Student: The target is the bacterial ribonuclease P protein component, with the sequence: MKFSESLKKNKDFQIVYRTGNSLANRSLVMYKKENGLGKNRLGISVSKKVGNSVVRHHLTRLVRESYRLQEEHFKCGYDIVIVVRVSAKEITYADMESALIHLGKLHDIYNIS

The starting minibinder is: MKSVSRDEMAEIAERGADAQIRLLERAEREGESSPSATRAALAEFQKAMRKVLNRVIDAHERQ

Co-folded model of the target and the binder:
């Protein structure tokens, strides 16, 4: 990611869950929380119910790549946690990107350029 | 003390997503044309969901 960091600490995920806002579509849940850091942090969660470690690594990579390609359109200063829903197990790159953009717009943190 | 696992959060997130989508589908089915009413319903849902998440997280931090 070019100007965002990874959200890695479980405590940081918990803060986003406890105090952030969540919106969903059929593929993803997106949590959003203002962080005061002047940059975004991206956390990704893929449950063991979605698939084995190969499937989960693949989905994590899809989210990260889709975010990276759209990164400049996201408003700065947010911790963003993406939960990949079970129904998205076989999601394509194109549908992942669309799902991410859709939630970014619903959260009012995606700028159309 | 233990944090809520990411798998537990994913389960809660899935249940919340299903409920949110049903709420939006019901609003469309009942012919609500007011974007402000839809936005208010989403805000109330988010508030309720946050309360549930906080109770679950607080319970795990006490273990």
């Amino acid at each position: 990611m070019k100007f965002s960091e990874s959200l890695k600490k479980n405590k940081d995920f918990q803060i986003v869950y406890r105090t952030g806002n969540s919106l969903a579509n059929r593929s993803l849940v997106m949590y959003k929380k203002e962080n005061g850091l002047g940059k975004n942090r991206l956390g990704i969660s893929v449950s063991k119910k979605v698939g084995n470690s190969v499937v989960r690594h693949h989905l994590t990579r899809l989210v990260r790549e889709s975010y990276r390609l759209q990164e400049e359109h996201f408003k700065c200063g947010y911790d963003i946690v993406i939960v990949v829903r079970v129904s998205a197990k076989e999601i394509t790159y194109a549908d992942m990107e669309s799902a991410l953009i859709h939630l970014g717009k619903l959260h009012d943190i995606y700028n159309i350029s | 003390m233990k944090s809520v696992s990411r798998d537990e959060m994913a389960e809660i997130a899935e249940r919340g997503a299903d409920a949110q989508i049903r709420l939006l589908e019901r609003a469309e089915r009942e012919g609500e044309s007011s974007p402000s009413a839809t936005r208010a319903a989403l805000a109330e849902f988010q508030k309720a969901m946050r309360k549930v998440l906080n109770r679950v997280i607080d319970a795990h931090e006490r273990q």

Tutor: All the structures and binding effects we discuss come from computation rather than measurement.

Student: How does R6K in the binder compare with the starting design, our first baseline?

Tutor: It is predicted to match it, so the baseline stays. R6, in the binder's first helix, rests against target F13 and hydrogen bonds to the backbone of target K8. Lysine keeps the positive charge and the F13 contact but loses that bond. With small rearrangements elsewhere, including a new salt bridge from binder E25 to target R26, the loss appears affordable.

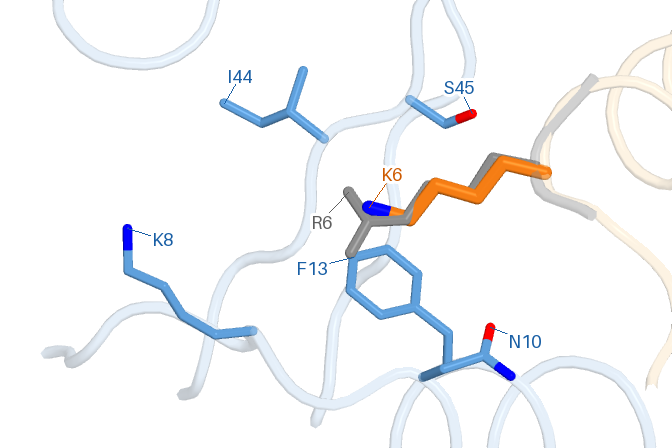
R6K in the binder near target K8, N10 and F13, with the old side chain gray, the new one orange and target residues blue. In every panel, a dashed line is a polar contact in that particular model; some don't hold up in repeat predictions, and the text doesn't count them.

Student: Does N54T make the binder stick better?

Tutor: No, predicted binding stays roughly where it was, and N54 remains. This position in the second helix only grazes target R18, whether it holds asparagine or threonine. Binder L53 picks up contact with target Y17, but exchanging small polar residues at the margin seems to matter little in this design.

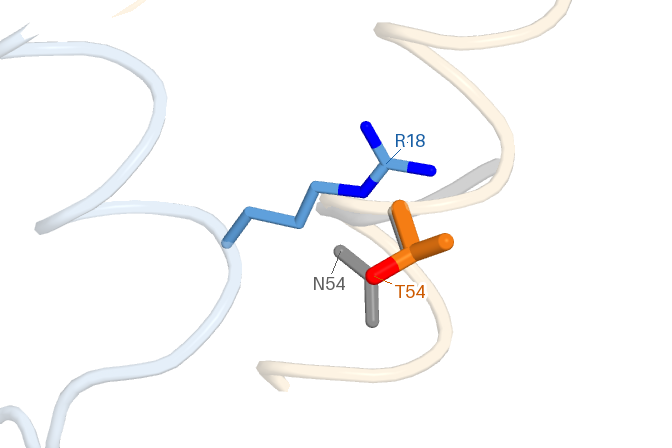
Binder mutation N54T beside target R18.

Student: Would I21W leave it binding any differently?

Tutor: Yes, more weakly in the prediction, so we keep I21. This first-helix isoleucine lightly brushes target N25, R26 and R85. The tryptophan variant has no reliable modelled pose, so its contacts are unknown. A large, rigid ring may be hard to accommodate among those polar loop residues.

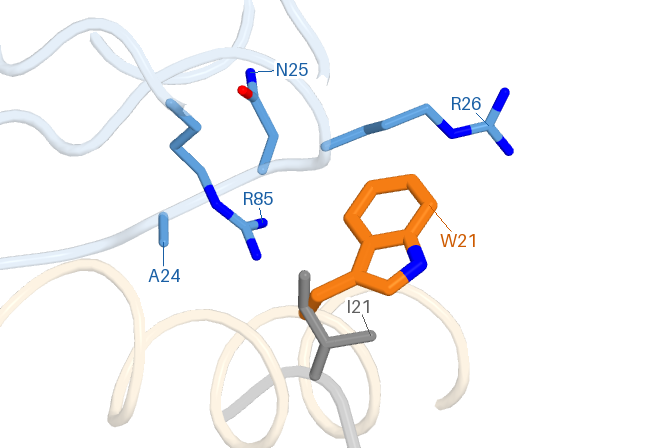
Binder mutation I21W near target N25, R26 and R85.

Student: Is the effect of R6M/Q46N on affinity enhancing, neutral or detrimental?

Tutor: Enhancing, as computed, and this variant becomes the baseline. M6 gives up arginine's bond to the target K8 backbone and lies against target N10 and F13, where a flexible nonpolar chain suits the aromatic ring. In the second helix, N46 retains glutamine's contact with target N21 and its bond to the backbone of target S22, and adds a hydrogen bond to the S22 side chain. Both changes make chemical sense, but they arrive together, so neither can take the credit.

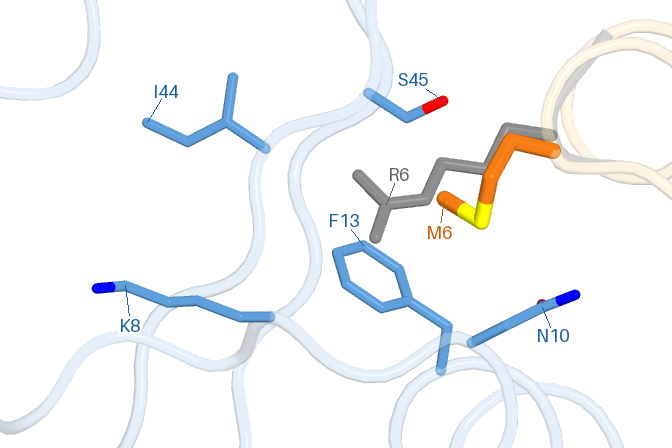
Binder mutation R6M near target K8, N10 and F13.

Student: Would one expect A10Y to bind less well than the baseline?

Tutor: Yes, much weaker binding is predicted, and A10 stays. The alanine sits in the first helix, just within reach of target S45, S47 and V83. With tyrosine, no trustworthy pose emerges. The likely reading is that the helix passes too close to the target for a large ring. Sparse contact does not necessarily mean spare room.

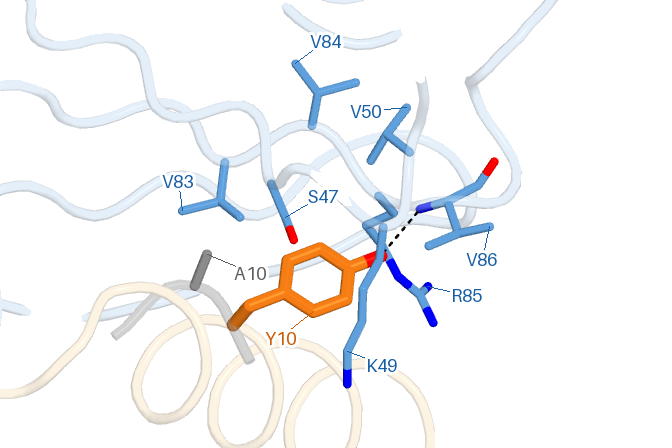
Binder mutation A10Y near target S47 and V83.

Student: How does L42F measure up against the baseline?

Tutor: It probably underperforms, so it is dropped. Leucine and phenylalanine at this second-helix position both pack against target L23. Elsewhere, target Y31 trades its contact with binder L53 for one with binder A13, and binder I57 loses target Q14. The ring is suitably hydrophobic, but its different shape may shift how the helices sit.

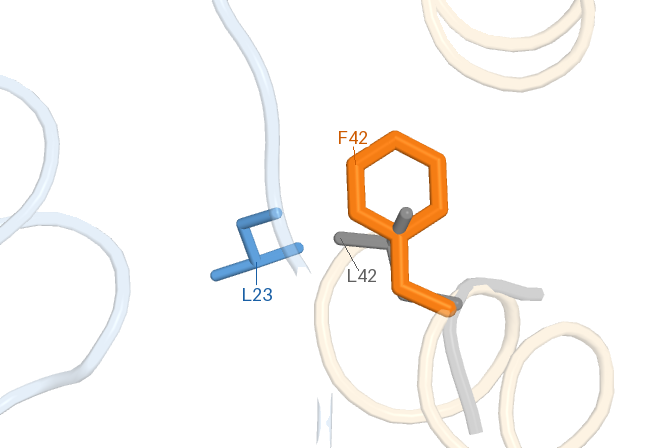
Binder mutation L42F beside target L23.

Student: Does I21K/L42H improve the binder's grip?

Tutor: No, it makes predicted binding much worse, and the baseline stands. In this baseline I21 rests on target N25, whereas lysine finds no stable partner and brings positive charge toward an already basic region. H42 still touches target L23, but offers a polar ring to a hydrophobic side chain. Binder M9, L53 and N54 also lose contacts, although A10 and L53 gain others. Either mutation could be responsible, or both.

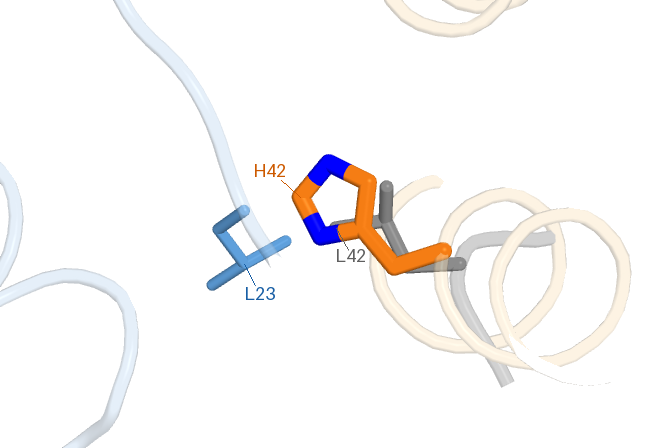
Binder mutation L42H beside target L23.

Student: Would N54T change binding on the present baseline, which carries R6M/Q46N?

Tutor: Yes, it is predicted to bind more strongly, and it is carried forward. Here N54 packs against target R18 and hydrogen bonds to its backbone and side chain. T54 keeps only the packing, and binder R15 ends up near the like-charged target K49. Those contacts do not explain the gain. Since the same mutation looks neutral in the starting design, its value seems to depend on the surrounding sequence.

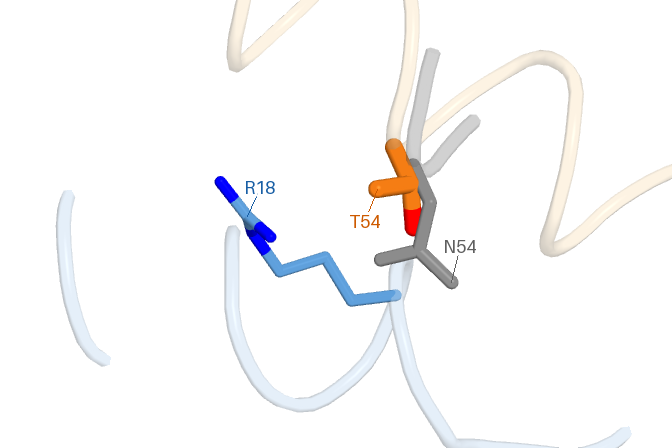
Binder mutation N54T next to target R18.

Student: How would you classify the effect of E11R/R50H on affinity?

Tutor: Detrimental, by the prediction, so neither is kept. E11, in the first helix, hydrogen bonds to target S47 and lies against target K49. Arginine reverses the charge beside that lysine and only skims S47. In the second helix, H50 preserves arginine's packing on target R18 and T19 and its bond to the target G20 backbone, but loses the hydrogen bond to target N21, perhaps for lack of reach. Binder D58 also loses its salt bridge to target R18. We cannot divide the cost between the mutations.

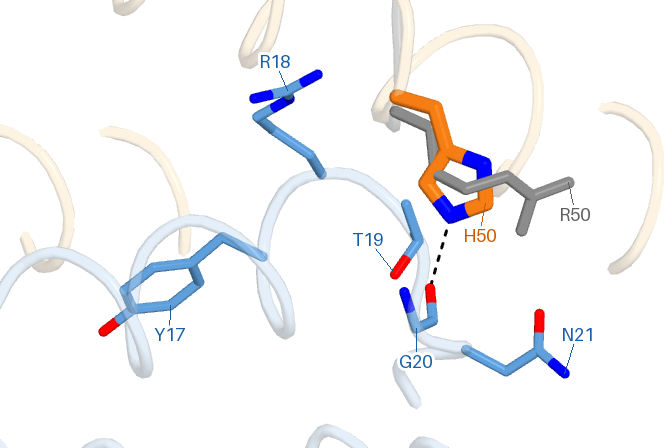
Binder mutation R50H near target R18, T19, G20 and N21.

Student: Should one expect E14G to bind less well?

Tutor: No, comparable binding is expected, and the baseline keeps E14. This first-helix glutamate packs against target R85 and V86, forms a salt bridge with R85 and hydrogen bonds to the V86 backbone. Glycine holds none of these contacts, so the contacts alone do not account for the outcome. Possibly the cost of immobilizing and desolvating a long, charged side chain cancels what it earns.

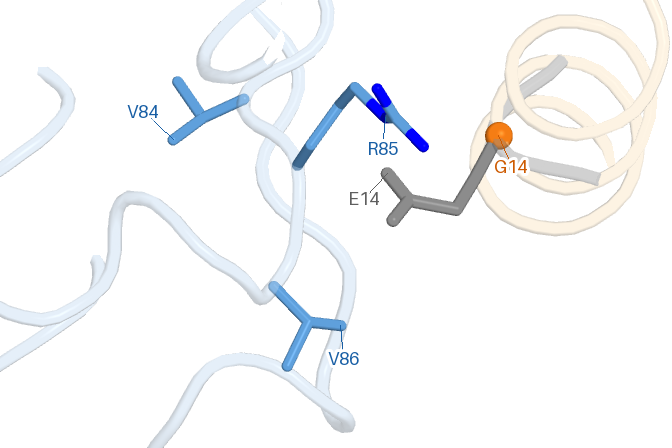
Binder mutation E14G near target R85 and V86.

Student: How does D58E fare relative to the baseline?

Tutor: It probably matches it, so D58 stays. Near the end of the second helix, either acid forms a salt bridge with target R18. Binder R15 is no longer close to target K49, without a clear predicted benefit. The flexible target arginine can presumably meet a carboxylate at either length.

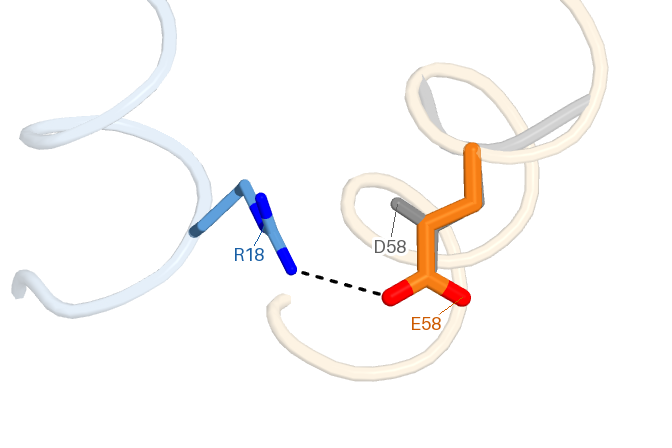
Binder mutation D58E beside target R18.

Student: Does E14D make the binder hold on better?

Tutor: Yes, it improves predicted binding and joins the baseline. Aspartate keeps the packing and salt bridge with target R85 and the hydrogen bond to the target V86 backbone, giving up only the packing against V86. A shorter acid may secure the same polar interactions with less freedom to lose. That would fit the glycine result too: glutamate roughly breaks even, while aspartate comes out ahead.

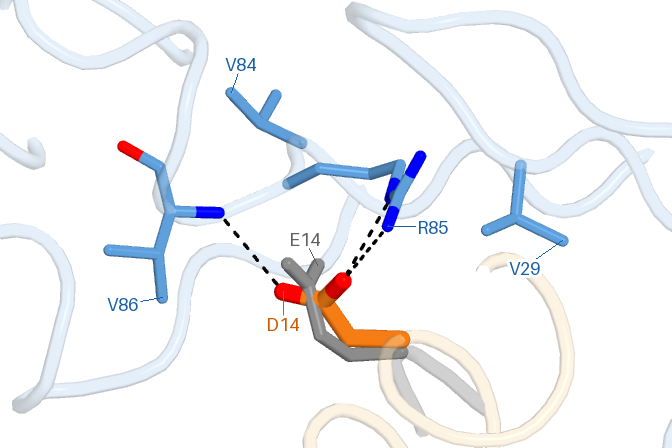
Binder mutation E14D near target R85 and V86.

Student: Would N46V make any difference to binding?

Tutor: Yes, the variant is predicted to bind far more weakly, so N46 remains. The asparagine lies along the target strand at N21 and S22, hydrogen bonding to the backbone and hydroxyl of S22. The valine variant cannot be placed with confidence. Its side chain can form no hydrogen bonds, and its branching near the backbone is unfavorable in a helix, either of which could contribute.

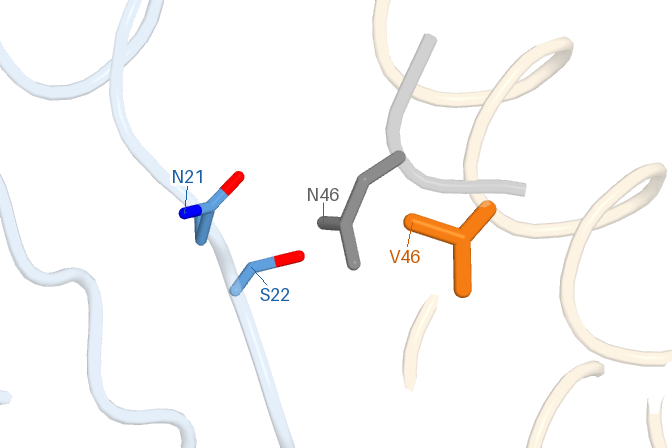
Binder mutation N46V near target N21 and S22.

Student: Is D18I enhancing, neutral or detrimental?

Tutor: Detrimental in the model, and we retain D18. This aspartate, a helical turn beyond binder D14, also forms a salt bridge with target R85. Isoleucine makes only glancing contact with that arginine. It appears to remove a useful charge pairing without finding a hydrophobic surface in return.

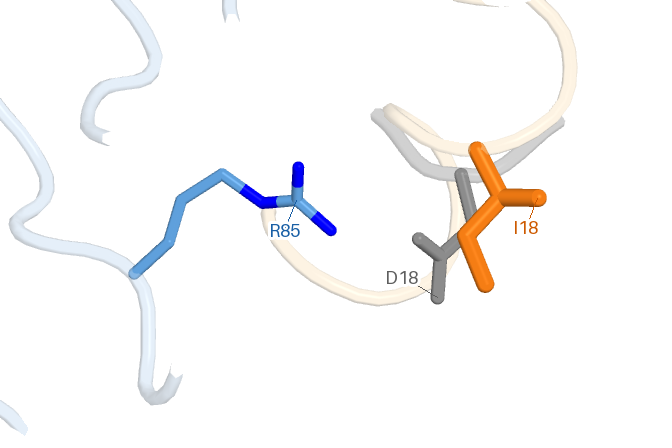
Binder mutation D18I beside target R85.

Student: Is E11N/I57F expected to bind less well than the baseline?

Tutor: Yes, weaker binding is predicted, so the baseline is unchanged. N11 keeps the hydrogen bond to target S47 and the contact with target K49, but has no charge to complement the lysine. F57, in the second helix, lies against target Q14 and R18 just as isoleucine does. Contacts shift elsewhere, with binder V4 losing target Q14 and binder L53 losing target Y31. The missing charge or the added bulk could be the cause, and this variant cannot separate them.

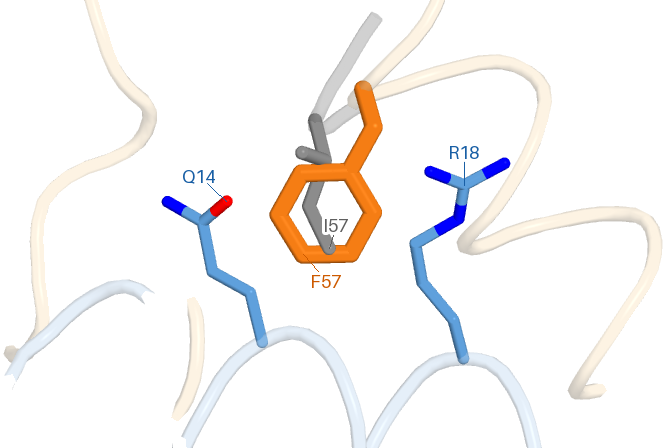
Binder mutation I57F near target Q14 and R18.

Student: How does N46T compare with the baseline?

Tutor: It probably underperforms by a wide margin and is not kept. Threonine only brushes target G20, N21 and S22, and asparagine's hydrogen bonds to S22 disappear. Taken with valine, this suggests that polarity alone is not enough. Both are short, branched residues, whereas asparagine and the original glutamine extend an amide far enough to meet the target strand.

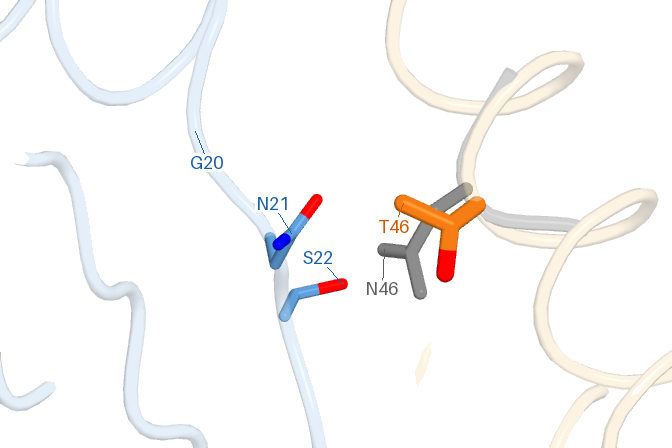
Binder mutation N46T near target G20, N21 and S22.

Student: Does L53F make the binder stick better?

Tutor: Yes, it greatly improves predicted binding and becomes the baseline. L53, in the second helix, packs against target Y17 and Y31. Phenylalanine keeps Y17 and exchanges Y31 for target R18, and a broad aromatic face plausibly suits both a tyrosine ring and an arginine side chain. Binder Q20 also gains a hydrogen bond to target S22. The salt bridges from binder D58 and E61 to target R18 are lost, so this design evidently can do without them.

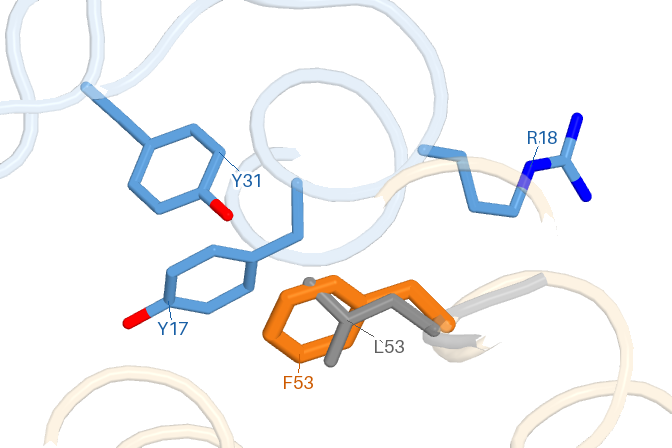
Binder mutation L53F near target Y17, R18 and Y31.

Student: Which design is best overall?

Tutor: The one carrying R6M/E14D/Q46N/L53F/N54T. It has a confidently modelled interface and is predicted to bind far better than the starting design. Its sequence is: MKSVSMDEMAEIADRGADAQIRLLERAEREGESSPSATRAALAEFNKAMRKVFTRVIDAHERQ

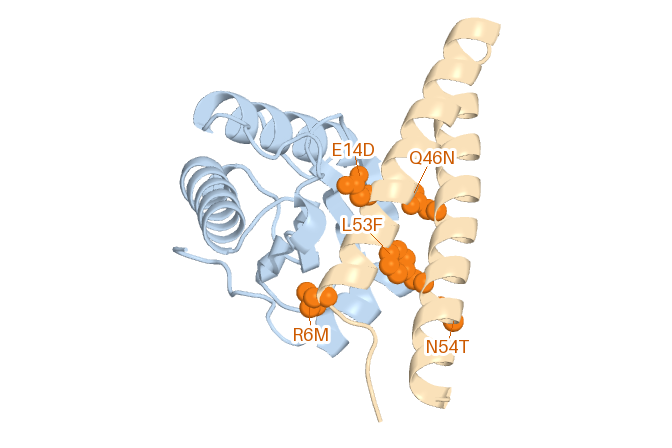
The final complex, with the target pale blue, the binder pale orange and side chains that differ from the start as orange spheres.

Student: What does this target want from a binder?

Tutor: Along the binder's second helix, the predictions favor an aromatic F53 against target Y17 and R18, the amide of N46 bonding to target S22, and an aliphatic L42 on target L23. T54 is favored in the later background, for reasons the contacts leave unclear. R50 and I57 also line the interface, though they are only varied alongside other mutations.

Along the first helix, they favor short acids, D14 and D18, facing target R85, and a small residue at position 10. Binder M6 against target F13, E11 beside target K49 and Q20 along target S22 to A24 belong to the best design, but their individual worth is not isolated.

The predictions argue against large rings at binder positions 10, 21 and 42, short branched residues at 46, and a hydrophobic replacement for D18. More tentatively, they discourage positive charge at 11 or 21, near the target's own basic residues.